Side-chain swaps in a nanobody against a DUF218 protein

This site on the DUF218 domain-containing protein of Pseudoalteromonas phenolica mixes greasy side chains with charged ones, across both helices and loops. A binder has to cover the hydrophobic surface without stripping water from polar groups that it cannot partner.

Target sequence: MSKAIVLLGGPNNAQGELSEIVKSRCQTTFEYHLNYPELKILCTGGFGAHFNVTEHAHADYVKAYLKVLGVPHTQFLPIAESRFTLEDALLTQPTLKQAAISEIVLITSSFHMKRAKYIFNRLCPELLLKCVEAPTPVCEHELEKLLAHEIRALQREAENIDMLLADIGTKAQ

Starting nanobody (VHH) sequence: QLQLVESGGGLVQAGGSMRLSCAASRNVYAYVVGWHRQAPGKQRELVAKILGQHTNYADSVKGRFTISRDNTKNTVYLQMNSLKVEDTAVYYCAARDLFDKIRYWGQGTQVTVSS

Every structure and outcome here reflects how a predictive model sees the interface, and none comes from an experiment. Numbering is sequential along each chain, not by an antibody scheme, and residues are the binder's unless marked as the target's. Each variant is compared with the baseline, the best design so far.

1. Q: What does Y29L + G52Y do, in CDR1 and CDR2? A: Predicted affinity is far lower. Y29 lies against target L90, L91, Q93 and P94 and hydrogen-bonds to that glutamine, which G52 only grazes. The variant cannot be placed reliably, so the lost ring, the added bulk or both could be responsible.

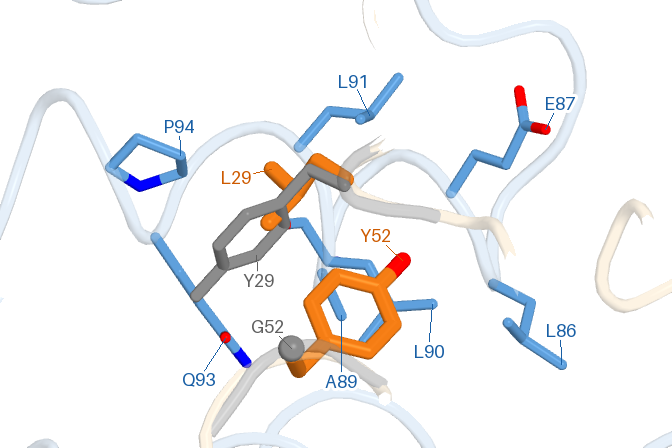
Y29L + G52Y on the baseline's pose near target L90, Q93 and P94, with old side chains gray, new ones orange and target residues blue. Here and below, any dashes link polar atoms that lie close in one sampled model; the text goes by what most predictions agree on, which may be fewer bonds.

2. Q: How does Y29N fare alone? A: The modelled interaction gets much weaker, and no dependable pose emerges. Asparagine can form hydrogen bonds, but probably cannot replace the broad ring that covers target L90, L91 and P94.

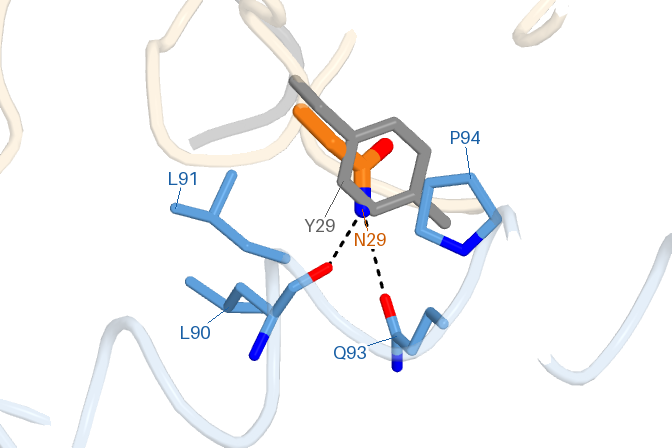
Y29N beside target L90, L91, Q93 and P94.

3. Q: What about D97L, in CDR3? A: Predicted affinity falls. D97 forms a salt bridge with target R83. The variant's placement is uncertain, but leucine has no charge to offer arginine, which is the likely cost.

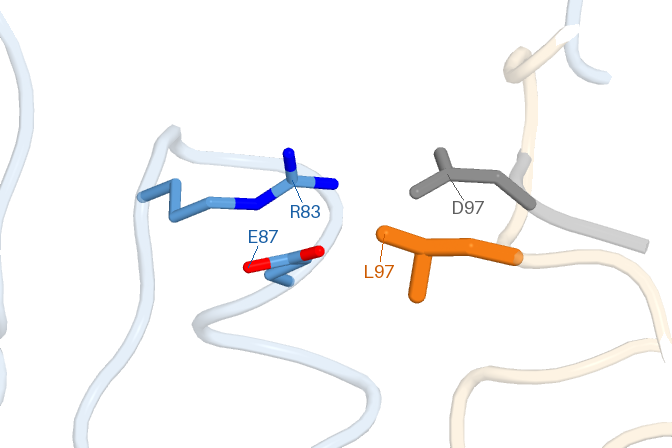
D97L with target R83 and E87.

4. Q: What happens with Y29N + R96K? A: The modelled interaction is far weaker, with no trustworthy pose. In CDR3, R96 pairs with target D167, and lysine keeps the positive charge. Y29N already causes a large loss alone, so little can be said about K96.

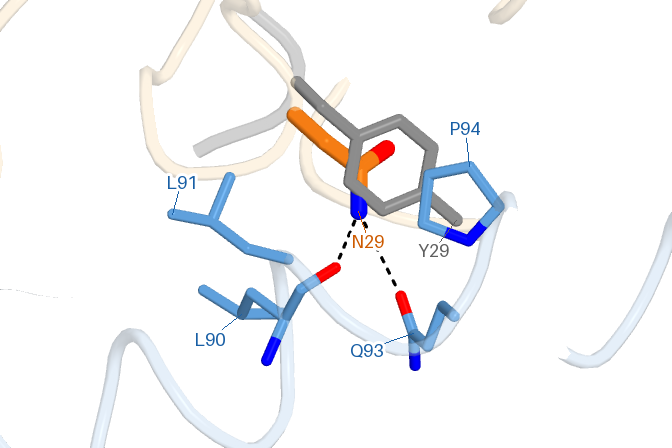
Y29N, from the paired swap, near target L90, L91, Q93 and P94.

5. Q: How does A30F + N56M compare? A: Predicted affinity drops sharply. A30 in CDR1 sits against target E87, L90 and L91, and N56 in CDR2 against target I168 and G169. Phenylalanine may crowd a small space, and methionine removes a polar amide, but the pose is unresolved and neither swap is isolated.

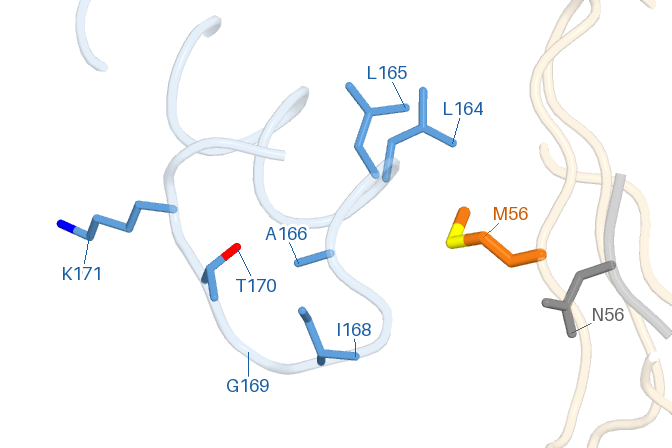
N56M near target L165, I168 and G169.

6. Q: What comes of F99Y + R103T, both in CDR3? A: The modelled interaction gets much stronger, and both swaps enter the baseline. F99 touches target F84, whereas Y99 also rests against target R83. Position 103 has no lasting contact before or after. Wider packing may help, as may shedding a positive charge, but the pair shares the credit.

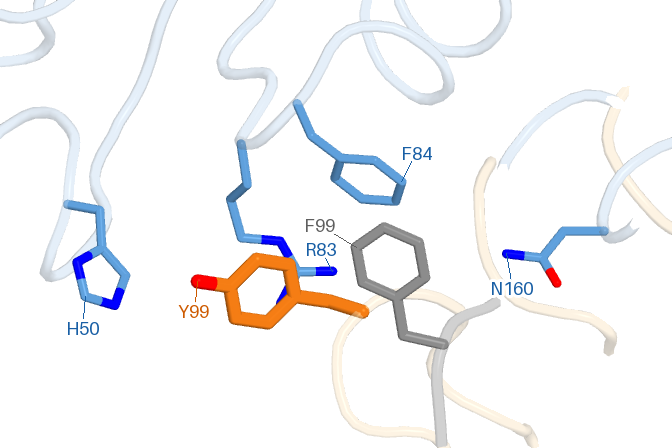
F99Y beside target R83 and F84.

7. Q: What does the neighbouring swap D100L do? A: Predicted affinity is higher, so L100 is carried forward. The aspartate has no stable partner, and leucine merely brushes target R83. So slight a contact explains little, though removing an unpaired charge may make the loop less costly to bury.

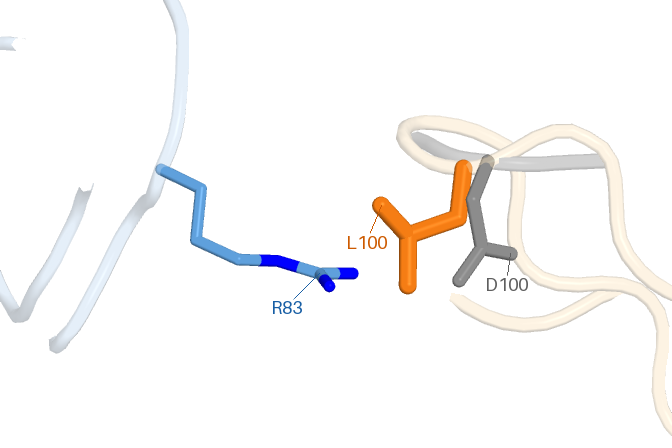
D100L next to target R83.

8. Q: How does Q53H + D97W fare? A: The modelled interaction weakens greatly. Q53 in CDR2 only skims target Q93 and K97, while binder D97 bridges to target R83 despite the nearby negative charge of target E87. No reliable pose results. Given variant 3, losing the bridge is a plausible contributor.

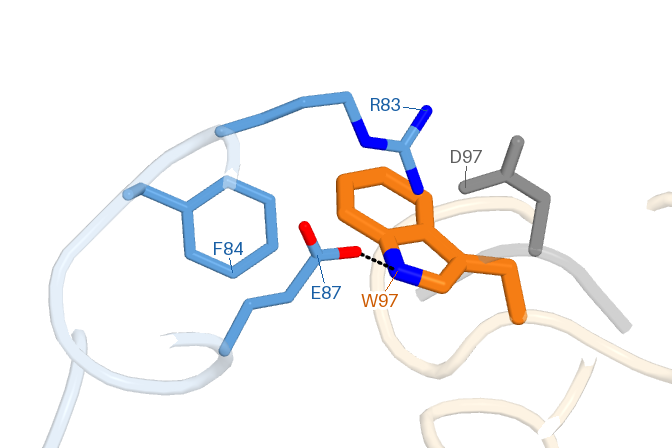
D97W among target R83, F84 and E87.

9. Q: What follows from Y29E + L51I? A: Predicted affinity is lower. Of tyrosine's partners, E29 keeps only target P94, and position 51 in CDR2 trades target L164 and I168 for target L90. The binder shifts, and K49 loses its salt bridge to target D167. Reduced cover of the hydrophobic patch may matter, but both swaps could contribute.

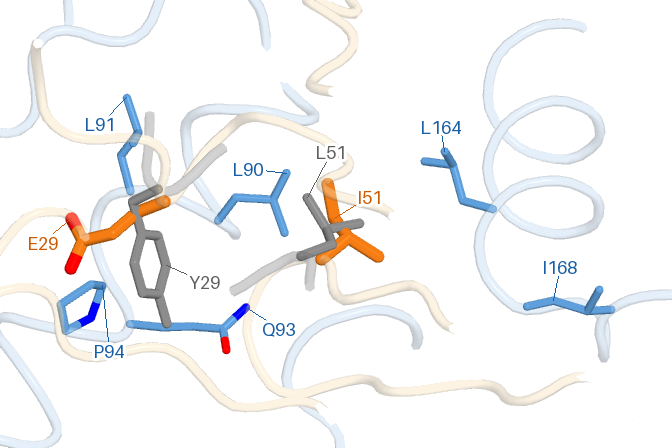
Y29E + L51I with target L90, P94, L164 and I168.

10. Q: What is the effect of L98F, in CDR3? A: The modelled interaction gets weaker. Both side chains contact target L164, but the pose moves, and N56 exchanges a backbone hydrogen bond at target D167 for bonds at target I168 and A172. The larger ring seems to displace the binder without finding a new partner itself.

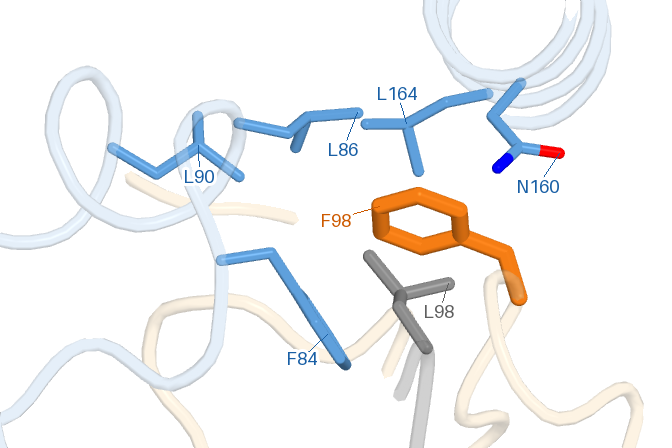
L98F near target F84, L86, L90 and L164.

11. Q: And Y31M, in CDR1? A: Predicted affinity goes down. Y31 lightly touches target R83, while methionine makes no consistent contact, and L51 picks up target L90. These small changes do not explain the loss well; the ring might help shape the binder's loops.

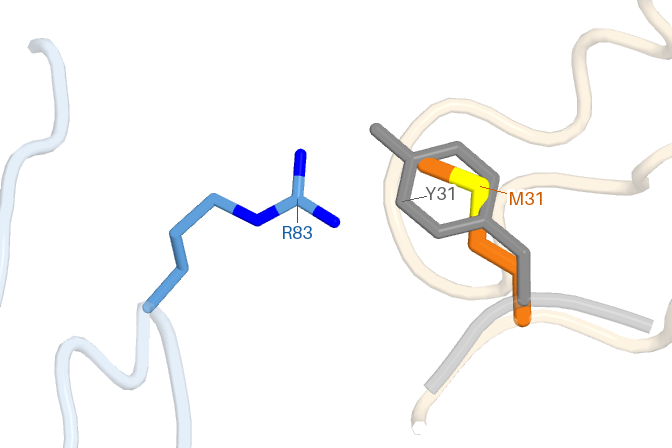
Y31M beside target R83.

12. Q: How does Y99L compare? A: Predicted affinity is essentially unchanged, and the baseline keeps Y99. Leucine lies against target R83 and F84 as tyrosine does, while R96 gains a salt bridge to target D167. An aromatic ring therefore appears optional here.

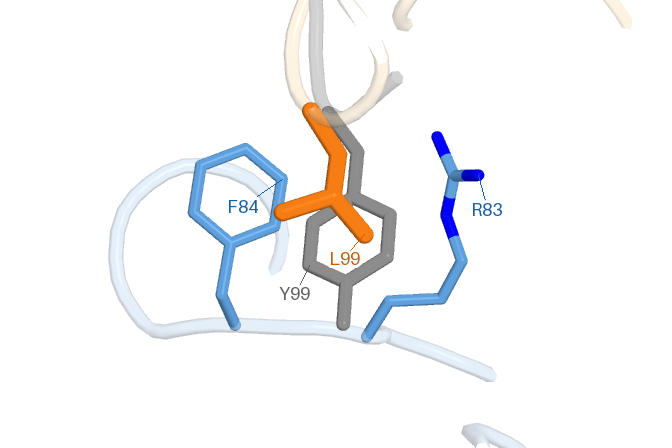
Y99L with target R83 and F84.

13. Q: What does Y29L do by itself? A: The modelled interaction becomes much weaker. Leucine still touches target L90, L91 and P94, but loses both packing and the hydrogen bond at target Q93. The binder moves, breaking the bridge from K49 to target D167. Hydrophobicity alone seems insufficient at position 29.

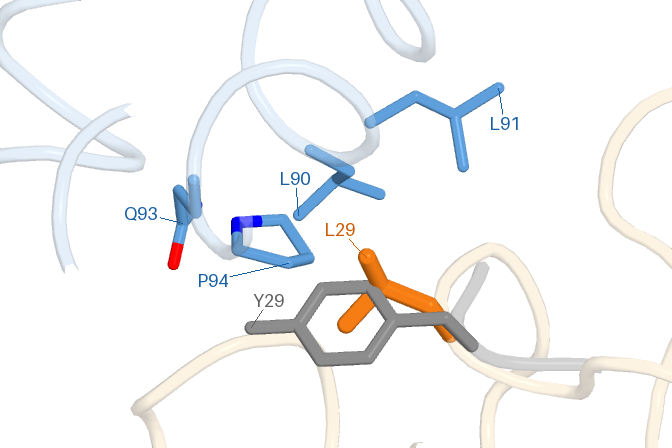
Y29L near target L90, L91, Q93 and P94.

14. Q: What happens with Y29W + L98F? A: Predicted affinity is much lower. W29 keeps tyrosine's contacts and adds a hydrogen bond to the backbone of target L90, while F98 reaches target M163 as well as L164. These gains do not explain the result. The loss exceeds that of L98F alone, suggesting that tryptophan carries a cost, at least in this pairing.

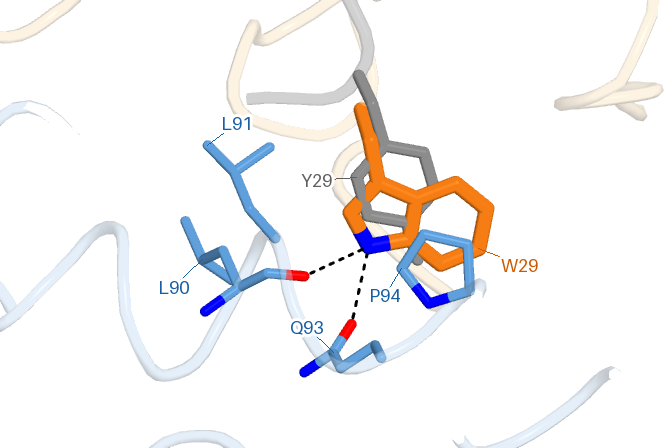
Y29W beside target L90, L91, Q93 and P94.

15. Q: What about D97E + Y99W? A: A large weakening of the modelled interaction follows. E97 preserves the salt bridge to target R83. W99 leaves that arginine, keeps target F84 and reaches target L86 and N160. Either the longer acid or the bulkier ring may fit poorly.

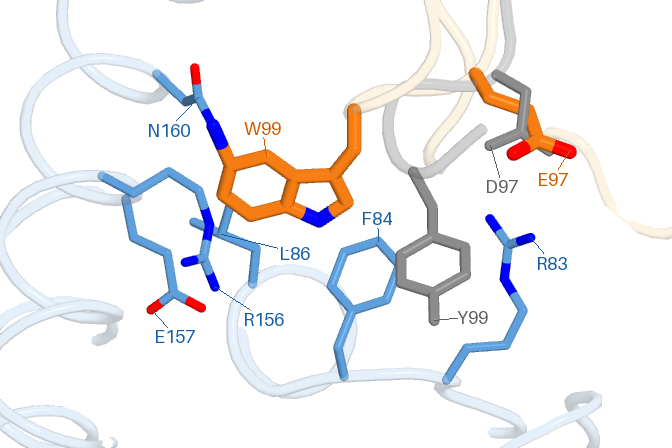
D97E + Y99W near target R83, F84, L86 and N160, with the old binder laid onto the new pose.

16. Q: What does H54F do, in CDR2? A: Predicted affinity rises, and F54 joins the baseline. Histidine touches target I168, whereas phenylalanine settles against target L123, P125 and L165, a nonpolar patch that probably suits it. As the binder shifts, framework L46 meets target I168, and K49 gives up its bridge to target D167 for hydrogen bonds to the backbone of target L164 and A166.

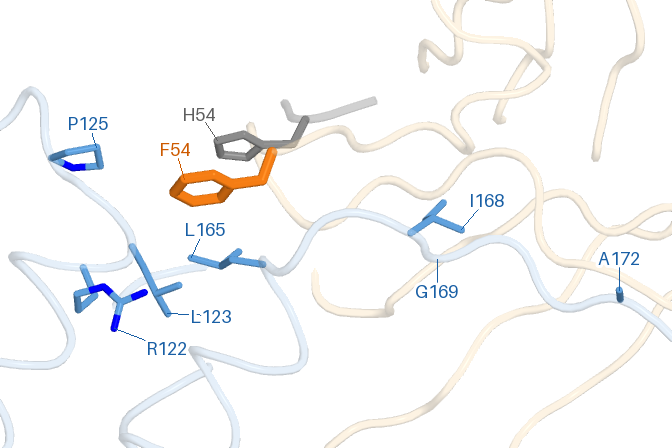
H54F among target L123, P125, L165 and I168.

17. Q: How does D97S fare? A: The modelled interaction is far weaker. Serine loses the salt bridge to target R83 and finds no lasting replacement. The pose shifts too, undoing the new contacts of L46 and K49. Together with D97L, this suggests that the position needs a negative charge, and that polarity alone is not enough.

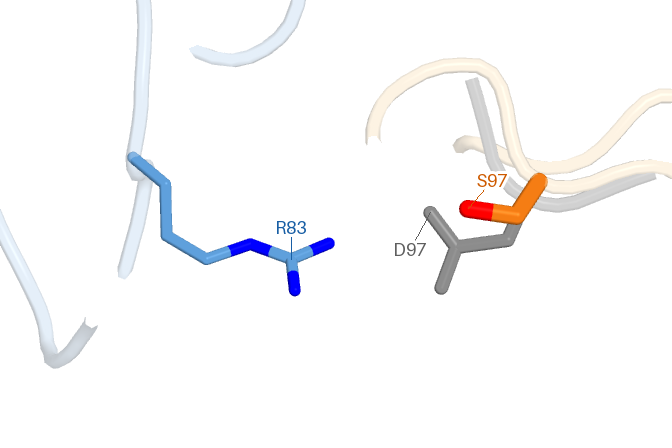
D97S next to target R83.

18. Q: What comes of Q53D + Y99L? A: Predicted affinity falls steeply. D53 replaces a glancing contact at target Q93 with a salt bridge to target K97, and L99 retains target R83 and F84. However, Y29, K49 and N56 lose hydrogen bonds to target Q93, A166 and D167, respectively. Y99L is neutral on an earlier baseline, making Q53D the likelier cause.

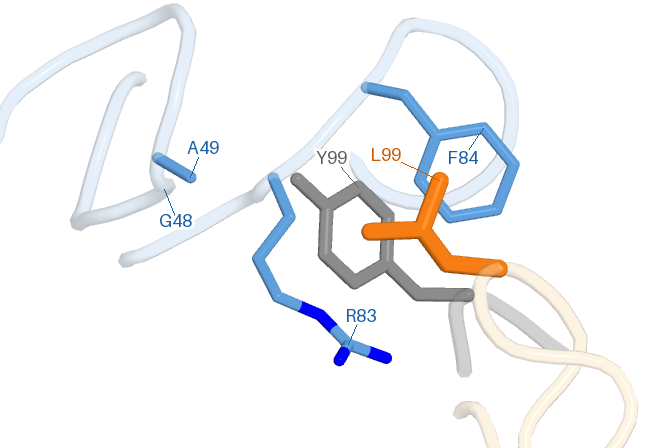
Y99L near target G48, A49, R83 and F84.

The best design overall carries H54F + F99Y + D100L + R103T. Its interface is confidently modelled, and its predicted affinity is far higher than that of the start.

Its sequence: QLQLVESGGGLVQAGGSMRLSCAASRNVYAYVVGWHRQAPGKQRELVAKILGQFTNYADSVKGRFTISRDNTKNTVYLQMNSLKVEDTAVYYCAARDLYLKITYWGQGTQVTVSS

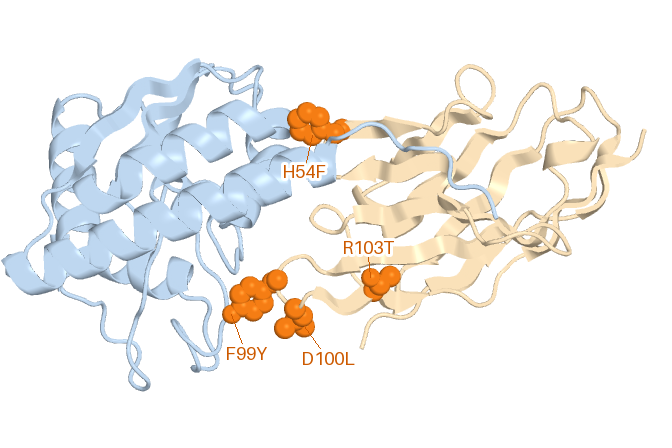
The whole final complex, with the target pale blue, the binder pale orange and side chains that differ from the start as orange spheres.

For this target, the predictions favor tyrosine at binder position 29, covering target L90 and P94 while hydrogen-bonding to target Q93, and aspartate at 97, paired with target R83. They favor phenylalanine at 54 for target L123, P125 and L165, and leucine at 98 for target L164. Position 99 accepts tyrosine or leucine, both of which span target R83 and F84. Leucine is preferred to aspartate at 100, and tyrosine to methionine at 31, while T103 is supported only alongside Y99. In the best model, K49 and N56 add hydrogen bonds along the target stretch from L164 to D167.

The predictions argue against replacing Y29, removing the charge at 97 or enlarging L98 to phenylalanine. They also urge caution with extra bulk or a new salt bridge, since a local gain can come with lost contacts elsewhere.